Mutating a minibinder against a PocR domain-containing protein

The surface covered by the binder lay on a PocR domain-containing protein from Rhodospirillales. It was formed mainly by helices near the two ends of the target sequence, together with nearby loops and a little strand. The binder was a 67-residue miniprotein.

Target sequence: MKLTDILPVEIWGAIETEANEKFGLNASVFDDDGKRVTTQKNAENPLCGAIGKSADGQTHICARSHQNISGRAKIGGTPVIGECDAGLIKISVPIFIEDEFMGSFGGCGLLPEGEEIDAFYIGKITGMAEAEIEEMGKGIETISRVKSEEVATFLADAVRGVFSEAQRAAE

Starting binder: QRFRVKGKFRDIFVPAYARALRFEGFSEELVEDVSRRLSEALADGATVDIEQDDDGESVTIEAEPVN

The predicted pose of the binder on its target:
């Protein structure tokens, strides 16, 4: 059973678009293999775009951060709010149908208040100059802890129902 | 635009579709009506076909007669 058996791919896309427009973060739905369910191009900041175009950046920053944070959400059965290896927010909401892990709804691409991007690490992985990285990062919108919790709730509410039986049991 | 939805996913689909309709600018009156009609049509595991018009003013719901 696939996520597209539960909701049409267009509805998954609409959910991504709403989250992107409402909160300004790059929202995406991933299957249980960690692959995006939709093919639509969602808005993202230039720094994340540059990291993703780098093969090493995609592998060692974006994919690694997804595996870590979404793995924690799967194991815990609840949303995780963390930071990707570039220092930007990474939120993952696990999707369970009848206790089967089907994938995750995640969001990234904003800067947690009071934090800085890791320009040194980004440069080490991608080969970009740190000054270039910091210039790209200047336009990245910040997000408060309270707002990040609102995002996690929004993402969880977007797919309600038998979603996250473990979360219900923990209450 | 057309969708086919199984009734066992009613509790996931109906709120997700209502949210999408609101975001597209459908009136609350229409969203509430479509949600109510979908919830009823999807009851007891029934399968429905949904057609949303391109103008964003109507949604047609057809339940499968054998479910």
């Amino acid at each position: 059973m696939k996520l597209t058996d539960i909701l049409p791919v267009e509805i998954w896309g609409a959910i991504e678009t709403e989250a992107n427009e409402k909160f300004g973060l790059n929202a995406s739905v991933f299957d249980d293999d960690g692959k995006r369910v939709t093919t639509q191009k969602n808005a993202e900041n230039p720094l994340c775009g540059a990291i993703g175009k780098s093969a090493d950046g995609q592998t060692h920053i974006c994919a690694r951060s997804h595996q870590n944070i979404s793995g924690r959400a799967k194991i815990g059965g609840t949303p995780v709010i963390g930071e990707c290896d570039a220092g930007l927010i990474k939120i993952s909401v696990p999707i369970f149908i009848e206790d089967e892990f089907m994938g995750s709804f995640g969001g990234c691409g904003l800067l947690p208040e009071g934090e800085e991007i890791d320009a040194f690490y980004i440069g080490k992985i991608t080969g970009m100059a740190e000054a270039e990285i910091e210039e790209m990062g200047k336009g990245i919108e910040t997000i408060s802890r309270v707002k990040s919790e609102e995002v996690a709730t929004f993402l969880a509410d977007a797919v309600r129902g038998v979603f996250s039986e473990a979360q219900r049991a923990a209450e | 635009q057309r969708f086919r939805v199984k009734g066992k996913f009613r509790d996931i689909f109906v709120p997700a579709y209502a949210r999408a309709l609101r975001f597209e600018g459908f009136s609350e009156e229409l969203v509430e009506d479509v949600s109510r009609r979908l919830s009823e049509a999807l009851a007891d595991g029934a399968t429905v076909d949904i057609e949303q018009d391109d103008d964003g003013e109507s949604v047609t719901i057809e339940a499968e007669p054998v479910n």

All structures and binding changes described here were predicted by computation, and none was measured. Each variant was made from the best design so far, called the reference, and compared with it. The first reference was the starting binder, which the model could not place reliably on the target.

1. Under P15S, predicted binding to the target improved. The binder now took up a defined position, with S15 in its first helix hydrogen-bonded to the backbone of target G161. Proline lacks a backbone NH and tends to distort helices, so its removal may have mattered as much as the new bond. P15S was carried forward.

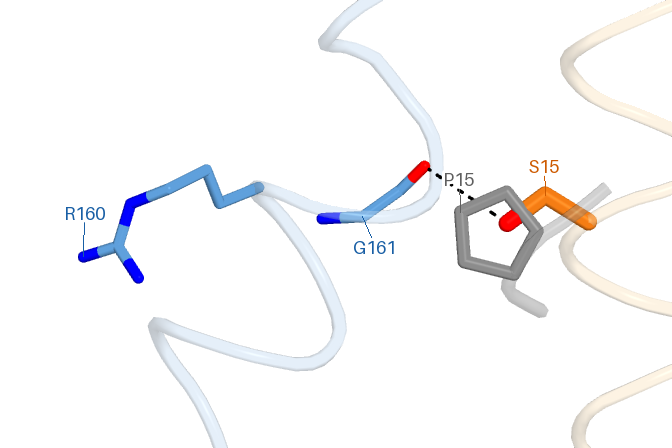
P15S beside target R160 and G161, with the old side chain gray, the new one orange and target residues blue. Throughout, dashed lines are the polar contacts of just the one model drawn; the description keeps to bonds found in a majority of the models.

2. The F13L variant showed greatly reduced binding in the prediction. Binder F13, also in the first helix, had rested against target L7, P8 and I11, whereas with leucine no dependable complex emerged. This nonpolar patch probably suited a broad, flat ring better than a smaller, branched side chain. F13 stayed.

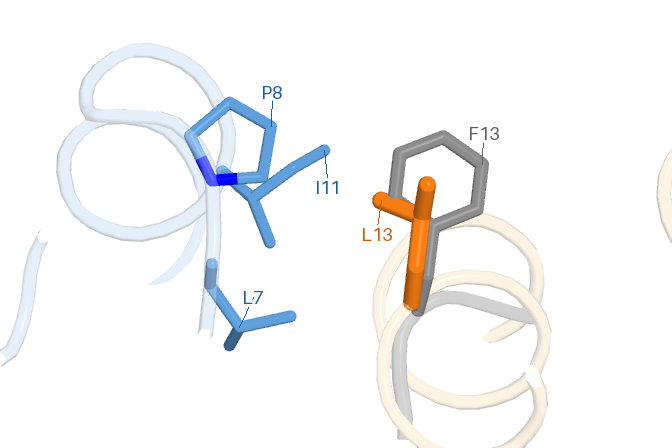
F13L with target L7, P8 and I11.

3. Modelled engagement of the target by the I12V/Y17T variant waned. In the binder's first helix, I12 had packed against target I6, L7, F163 and A166, while Y17 only grazed target I11. The variant's placement was uncertain, and it was dropped. Valine may have underfilled the hydrophobic site, although neither mutation was tested alone.

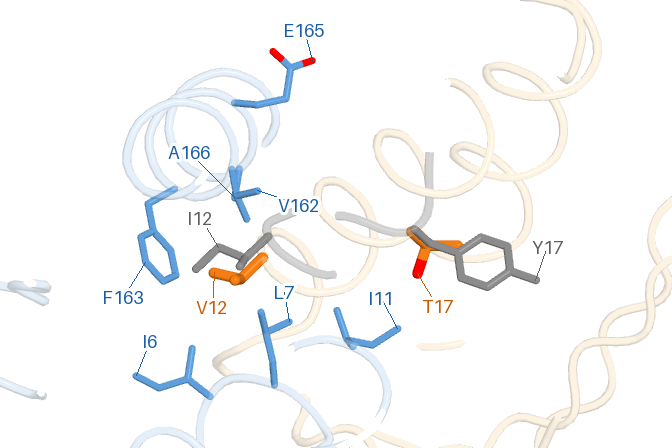
I12V/Y17T with target residues including I6, L7, I11, F163 and A166.

4. For this binder, R19M was predicted to hinder binding severely. Binder R19, farther along the helix, had formed a salt bridge with target E18 and leaned on target A158. Methionine kept a long side chain but removed the charged, hydrogen-bonding tip, a possible reason why the binder no longer docked convincingly. R19 was retained.

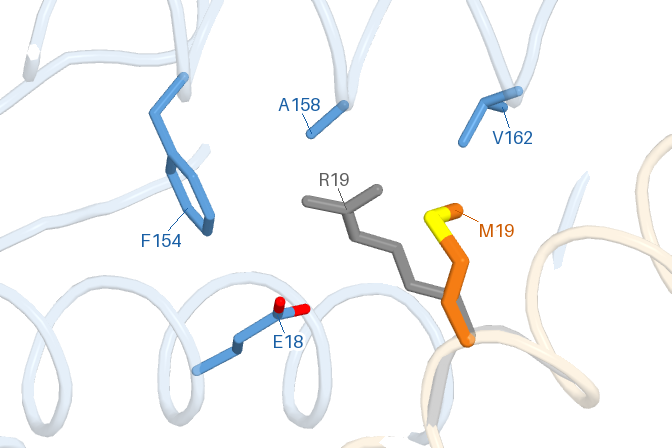
R19M overlaid on the reference pose, with target E18, F154, A158 and V162.

5. According to the structural model, S15Y/A16V decreased binding sharply. Binder S15 had bonded to the backbone of target G161, and binder A16 had sat against target L7 and V162. With both enlarged, no clear binding mode remained, perhaps because the helix lay too close to the target to accept the bulk. The pair was discarded.

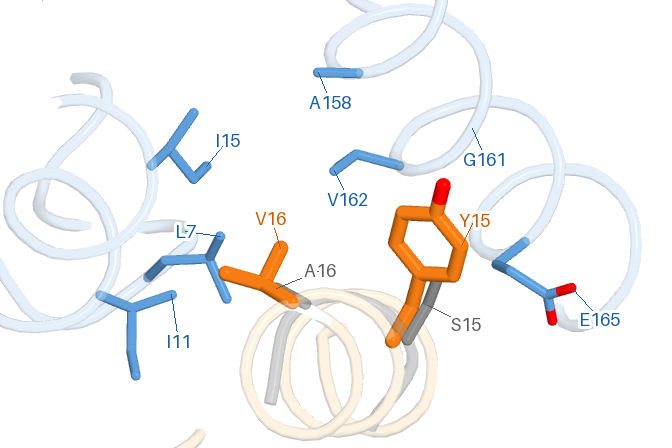
S15Y/A16V with target residues including L7, G161 and V162.

6. With F13Y swapped in, the design ended up a much weaker predicted binder. The ring of binder F13 had covered target L7, P8 and I11, but the tyrosine variant could not be positioned with confidence. The only addition was a hydroxyl, which is costly to bury without a partner and presumably fitted this patch poorly. The reference stood.

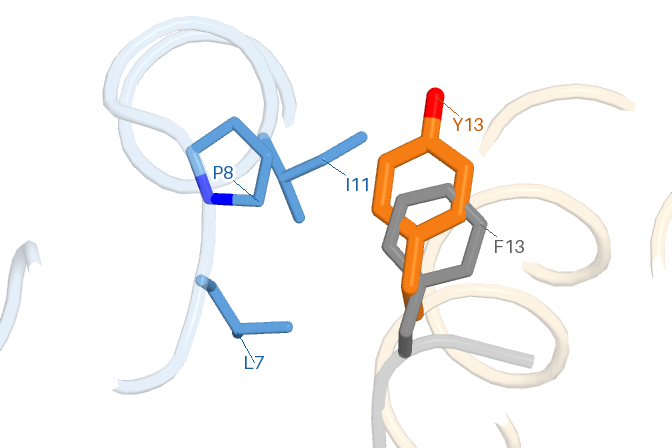
F13Y with target L7, P8 and I11.

7. Under F3M/R4V, computed binding to the target improved. In the binder's first strand, M3 kept the contacts of F3 with target P8 and I11 and added target E10, while V4, like R4, merely brushed target P8. Binder Q1 also settled against target E10, and the hydrogen bond from binder S15 disappeared, suggesting that it was dispensable. Flexible methionine may have followed the surface better, or valine may have steadied the strand. Both mutations entered the reference.

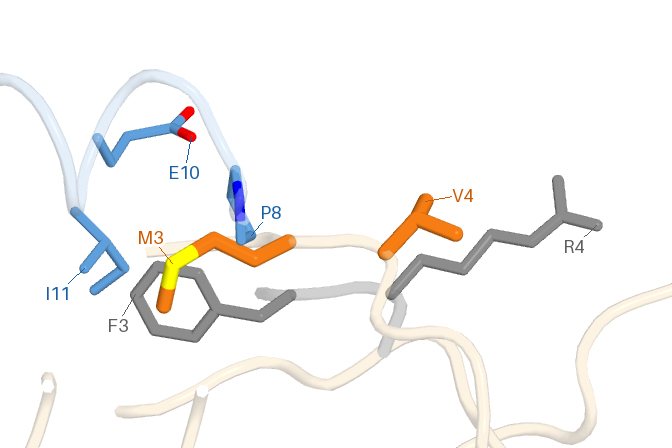
F3M/R4V with target P8, E10 and I11.

8. The S15Y/R19K variant showed far lower predicted binding. Binder S15 had lightly touched target G161, and binder R19 had contacted target E18 and A158. The variant found no reliable position and was set aside. Tyrosine may have crowded the target helix, or lysine, despite its charge, may not have matched arginine's reach and shape.

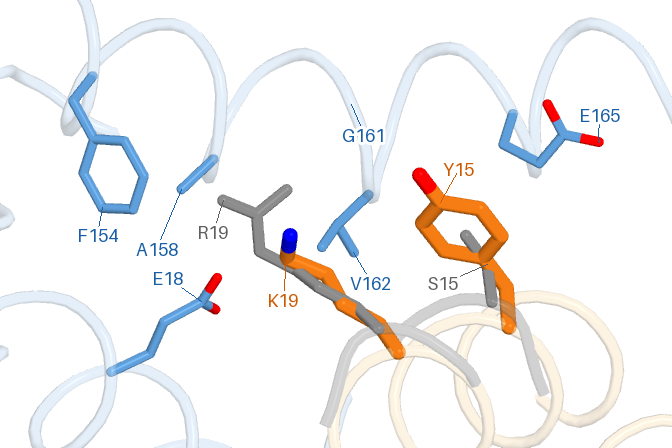
S15Y/R19K with target residues including E18, A158 and G161.

9. Engagement of the target by the F23A variant fell steeply in the model. Binder F23, late in the first helix, had lain against target E18 and E21, and trimming it to a methyl group left the complex poorly defined. Glutamates offer methylene groups for packing as well as charge, and alanine was probably too short to reach them. F23 was kept.

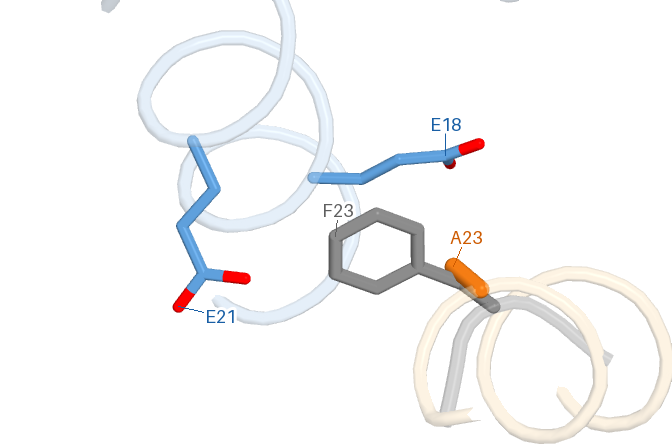
F23A with target E18 and E21.

10. For this binder, K8Y/R19K strongly hindered predicted binding. K8, in a binder loop, had only skimmed target A169, while binder R19 had paired with target E18 and packed against target A158. No trustworthy arrangement replaced these contacts, and the reference was unchanged. A second setback involving R19K cast suspicion on lysine without isolating its effect.

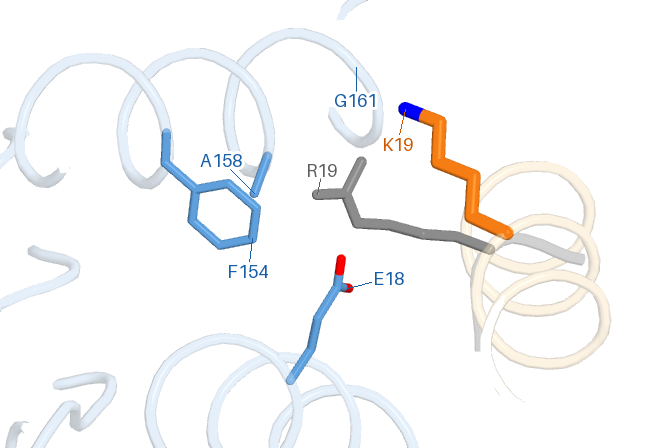
R19K overlaid on the reference pose, with target E18, F154, A158 and G161.

11. According to the structural model, I12L/S15K decreased binding greatly. Binder I12 had contacted target I6, L7, V162, E165 and A166, whereas L12 reached only target V162 and F163. Binder K15, like serine, just grazed target G161. A close approach between the negative charges of binder D11 and target E165 vanished, but that did not rescue the variant. Losing hold of target I6 and L7 may have been the cost, although lysine could have contributed. Neither mutation was kept.

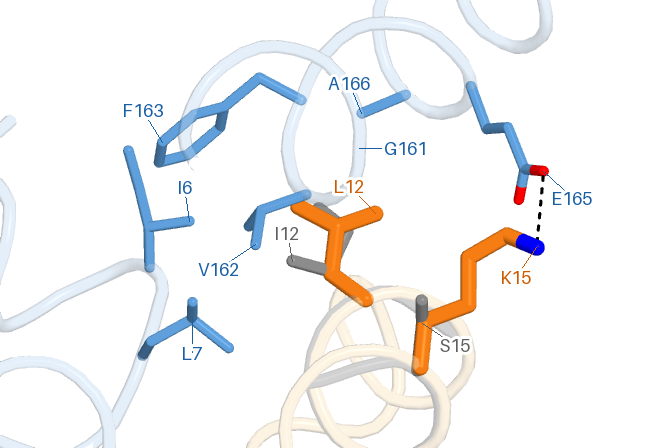
I12L/S15K with target residues including I6, L7, G161, V162 and F163.

12. With F23R/G45A swapped in, the design became a far weaker binder in the prediction. Binder F23 had packed against target E18 and E21, and binder G45, in a loop, had made no lasting contact. Arginine might seem a natural partner for glutamates, yet the variant had no well-defined placement and was dropped. Ring packing may have mattered more than charge, or alanine may have strained the loop.

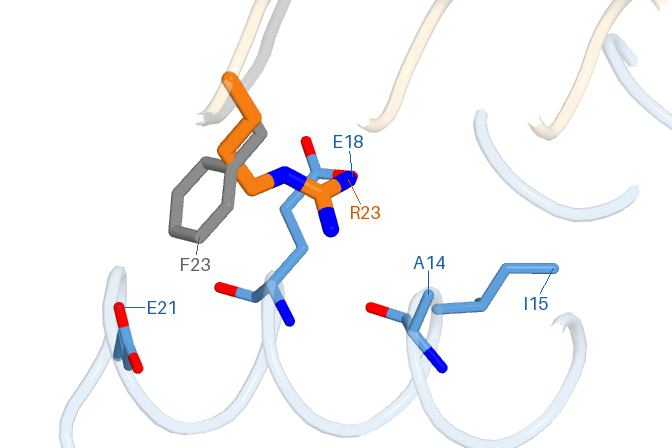
F23R overlaid on the reference pose, with target A14, I15, E18 and E21.

13. Under F13I/R19H, predicted binding was severely impaired. Binder F13 had covered target L7, P8 and I11, and binder R19 had engaged target E18 and A158, but the variant could not be docked reliably. Isoleucine lacks the ring, while histidine is shorter than arginine and mostly uncharged, so either could have been responsible. The reference remained.

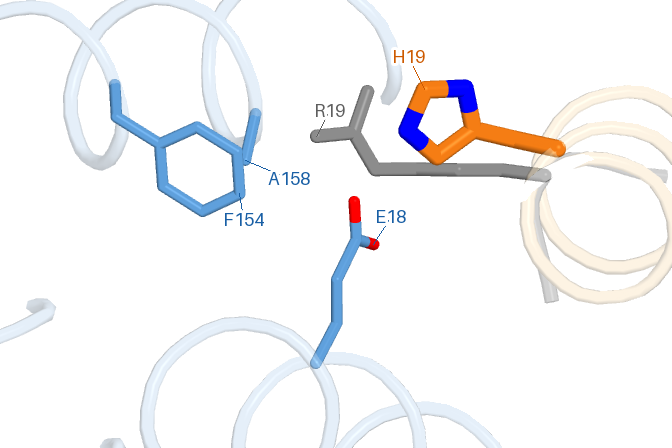
R19H overlaid on the reference pose, with target E18, F154 and A158.

14. The A20L/Q52V variant showed improved binding in the model. In the binder's first helix, A20 had scarcely reached target A14, whereas L20 nestled against target I11, A14, I15 and E18. Position 52, in the binder's second strand, made no consistent contact before or after, and binder F23 lost its packing against target E21. Leucine filling a largely hydrophobic gap was the likeliest explanation, though an indirect effect of valine could not be excluded. Both were carried forward.

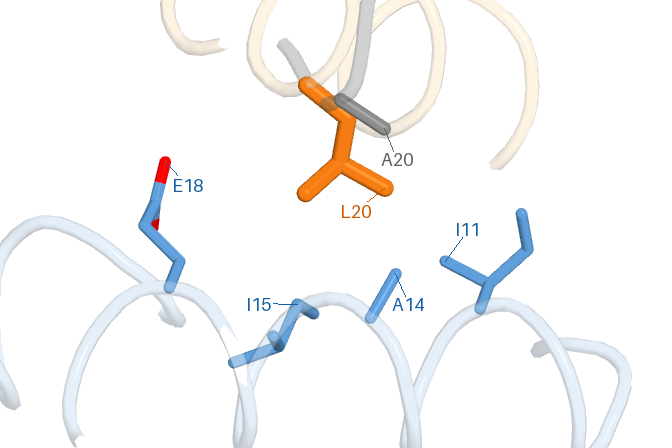
A20L with target I11, A14, I15 and E18.

15. Predicted engagement of the target by the F9H/L20F variant dropped sharply. F9, in a binder loop, had rested on target M1, D5 and I6, and binder L20 had filled the site around target A14 and I15. The variant lacked a credible binding position and was discarded. Histidine may have been too polar for the first site, or phenylalanine too large for the second.

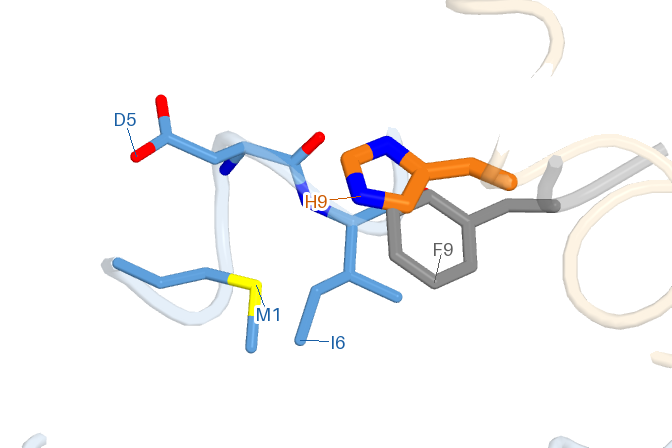
F9H with target M1, D5 and I6.

16. For this binder, Q1N/I12Y helped predicted binding. Binder Y12 kept isoleucine's contacts with target I6 and A166, and exchanged target L7, V162 and E165 for I97, F163 and Q167. Binder S15 and A16 gained packing against target V162, while at the binder's N terminus, N1 touched target E10 more faintly than Q1 had. The longer aromatic side chain plausibly reached surface that isoleucine could not, although its effect was not isolated. Both mutations joined the reference.

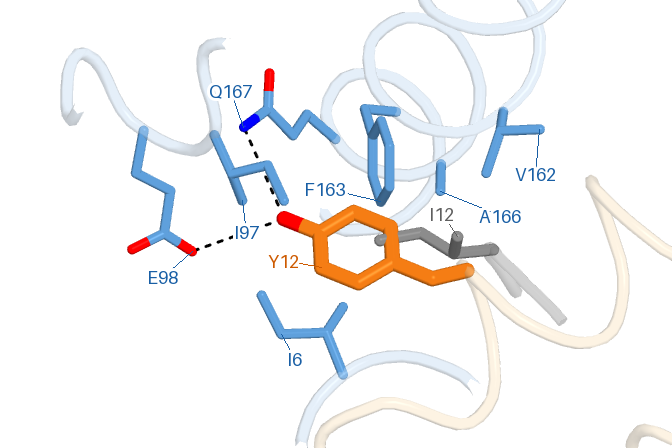
I12Y with target residues including I6, I97, F163, A166 and Q167.

17. According to the structural model, R19Y decreased binding. In this reference, binder R19 packed against target A158 but no longer showed its salt bridge. Y19 contacted target A158 and G161, and binder S15 traded its packing on target V162 for hydrogen bonds to the backbone of target G161 and V162. These contacts did not readily explain the decline. R19 stayed.

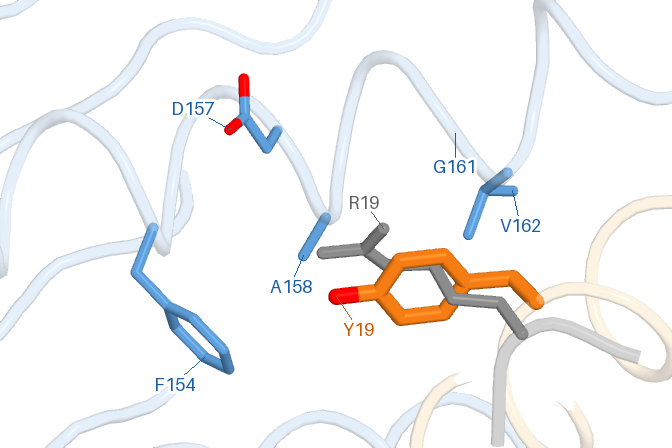
R19Y with target F154, D157, A158, G161 and V162.

The best design overall was variant 16, which carried Q1N/F3M/R4V/I12Y/P15S/A20L/Q52V. It was predicted to bind far better than the starting binder, with a confidently modelled interface.

Final binder: NRMVVKGKFRDYFVSAYARLLRFEGFSEELVEDVSRRLSEALADGATVDIEVDDDGESVTIEAEPVN

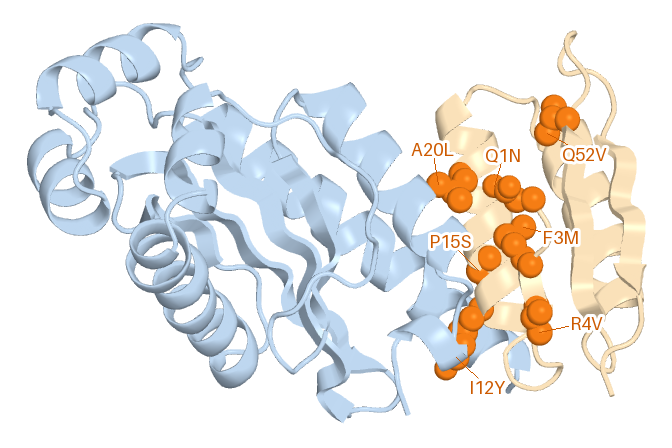
The final complex, with the target pale blue, the binder pale orange and side chains that differ from the start as orange spheres.

For this target, the predictions favored a largely hydrophobic face on the binder's first helix. Its large side chains were Y12 against target I6, I97 and F163, F13 against target L7, P8 and I11, L20 against target I11, A14 and I15, and F23 against target E18 and F154. Between them, the small binder residues S15 and A16 lay against target V162. Arginine was preferred at binder position 19, beside target A158, even once its salt bridge had gone. Outside the helix, nonpolar binder M3 and F9 covered the target's N-terminal region.

Single mutations argued against proline at binder position 15, leucine or tyrosine at 13, methionine or tyrosine at 19, and alanine at 23. Less certainly, paired mutations argued against bulk at 15 and 16, valine or leucine at 12, histidine at 9, phenylalanine at 20 and arginine at 23. Overall, the predictions favored side chains sized to each nonpolar patch over added charges or hydrogen bonds.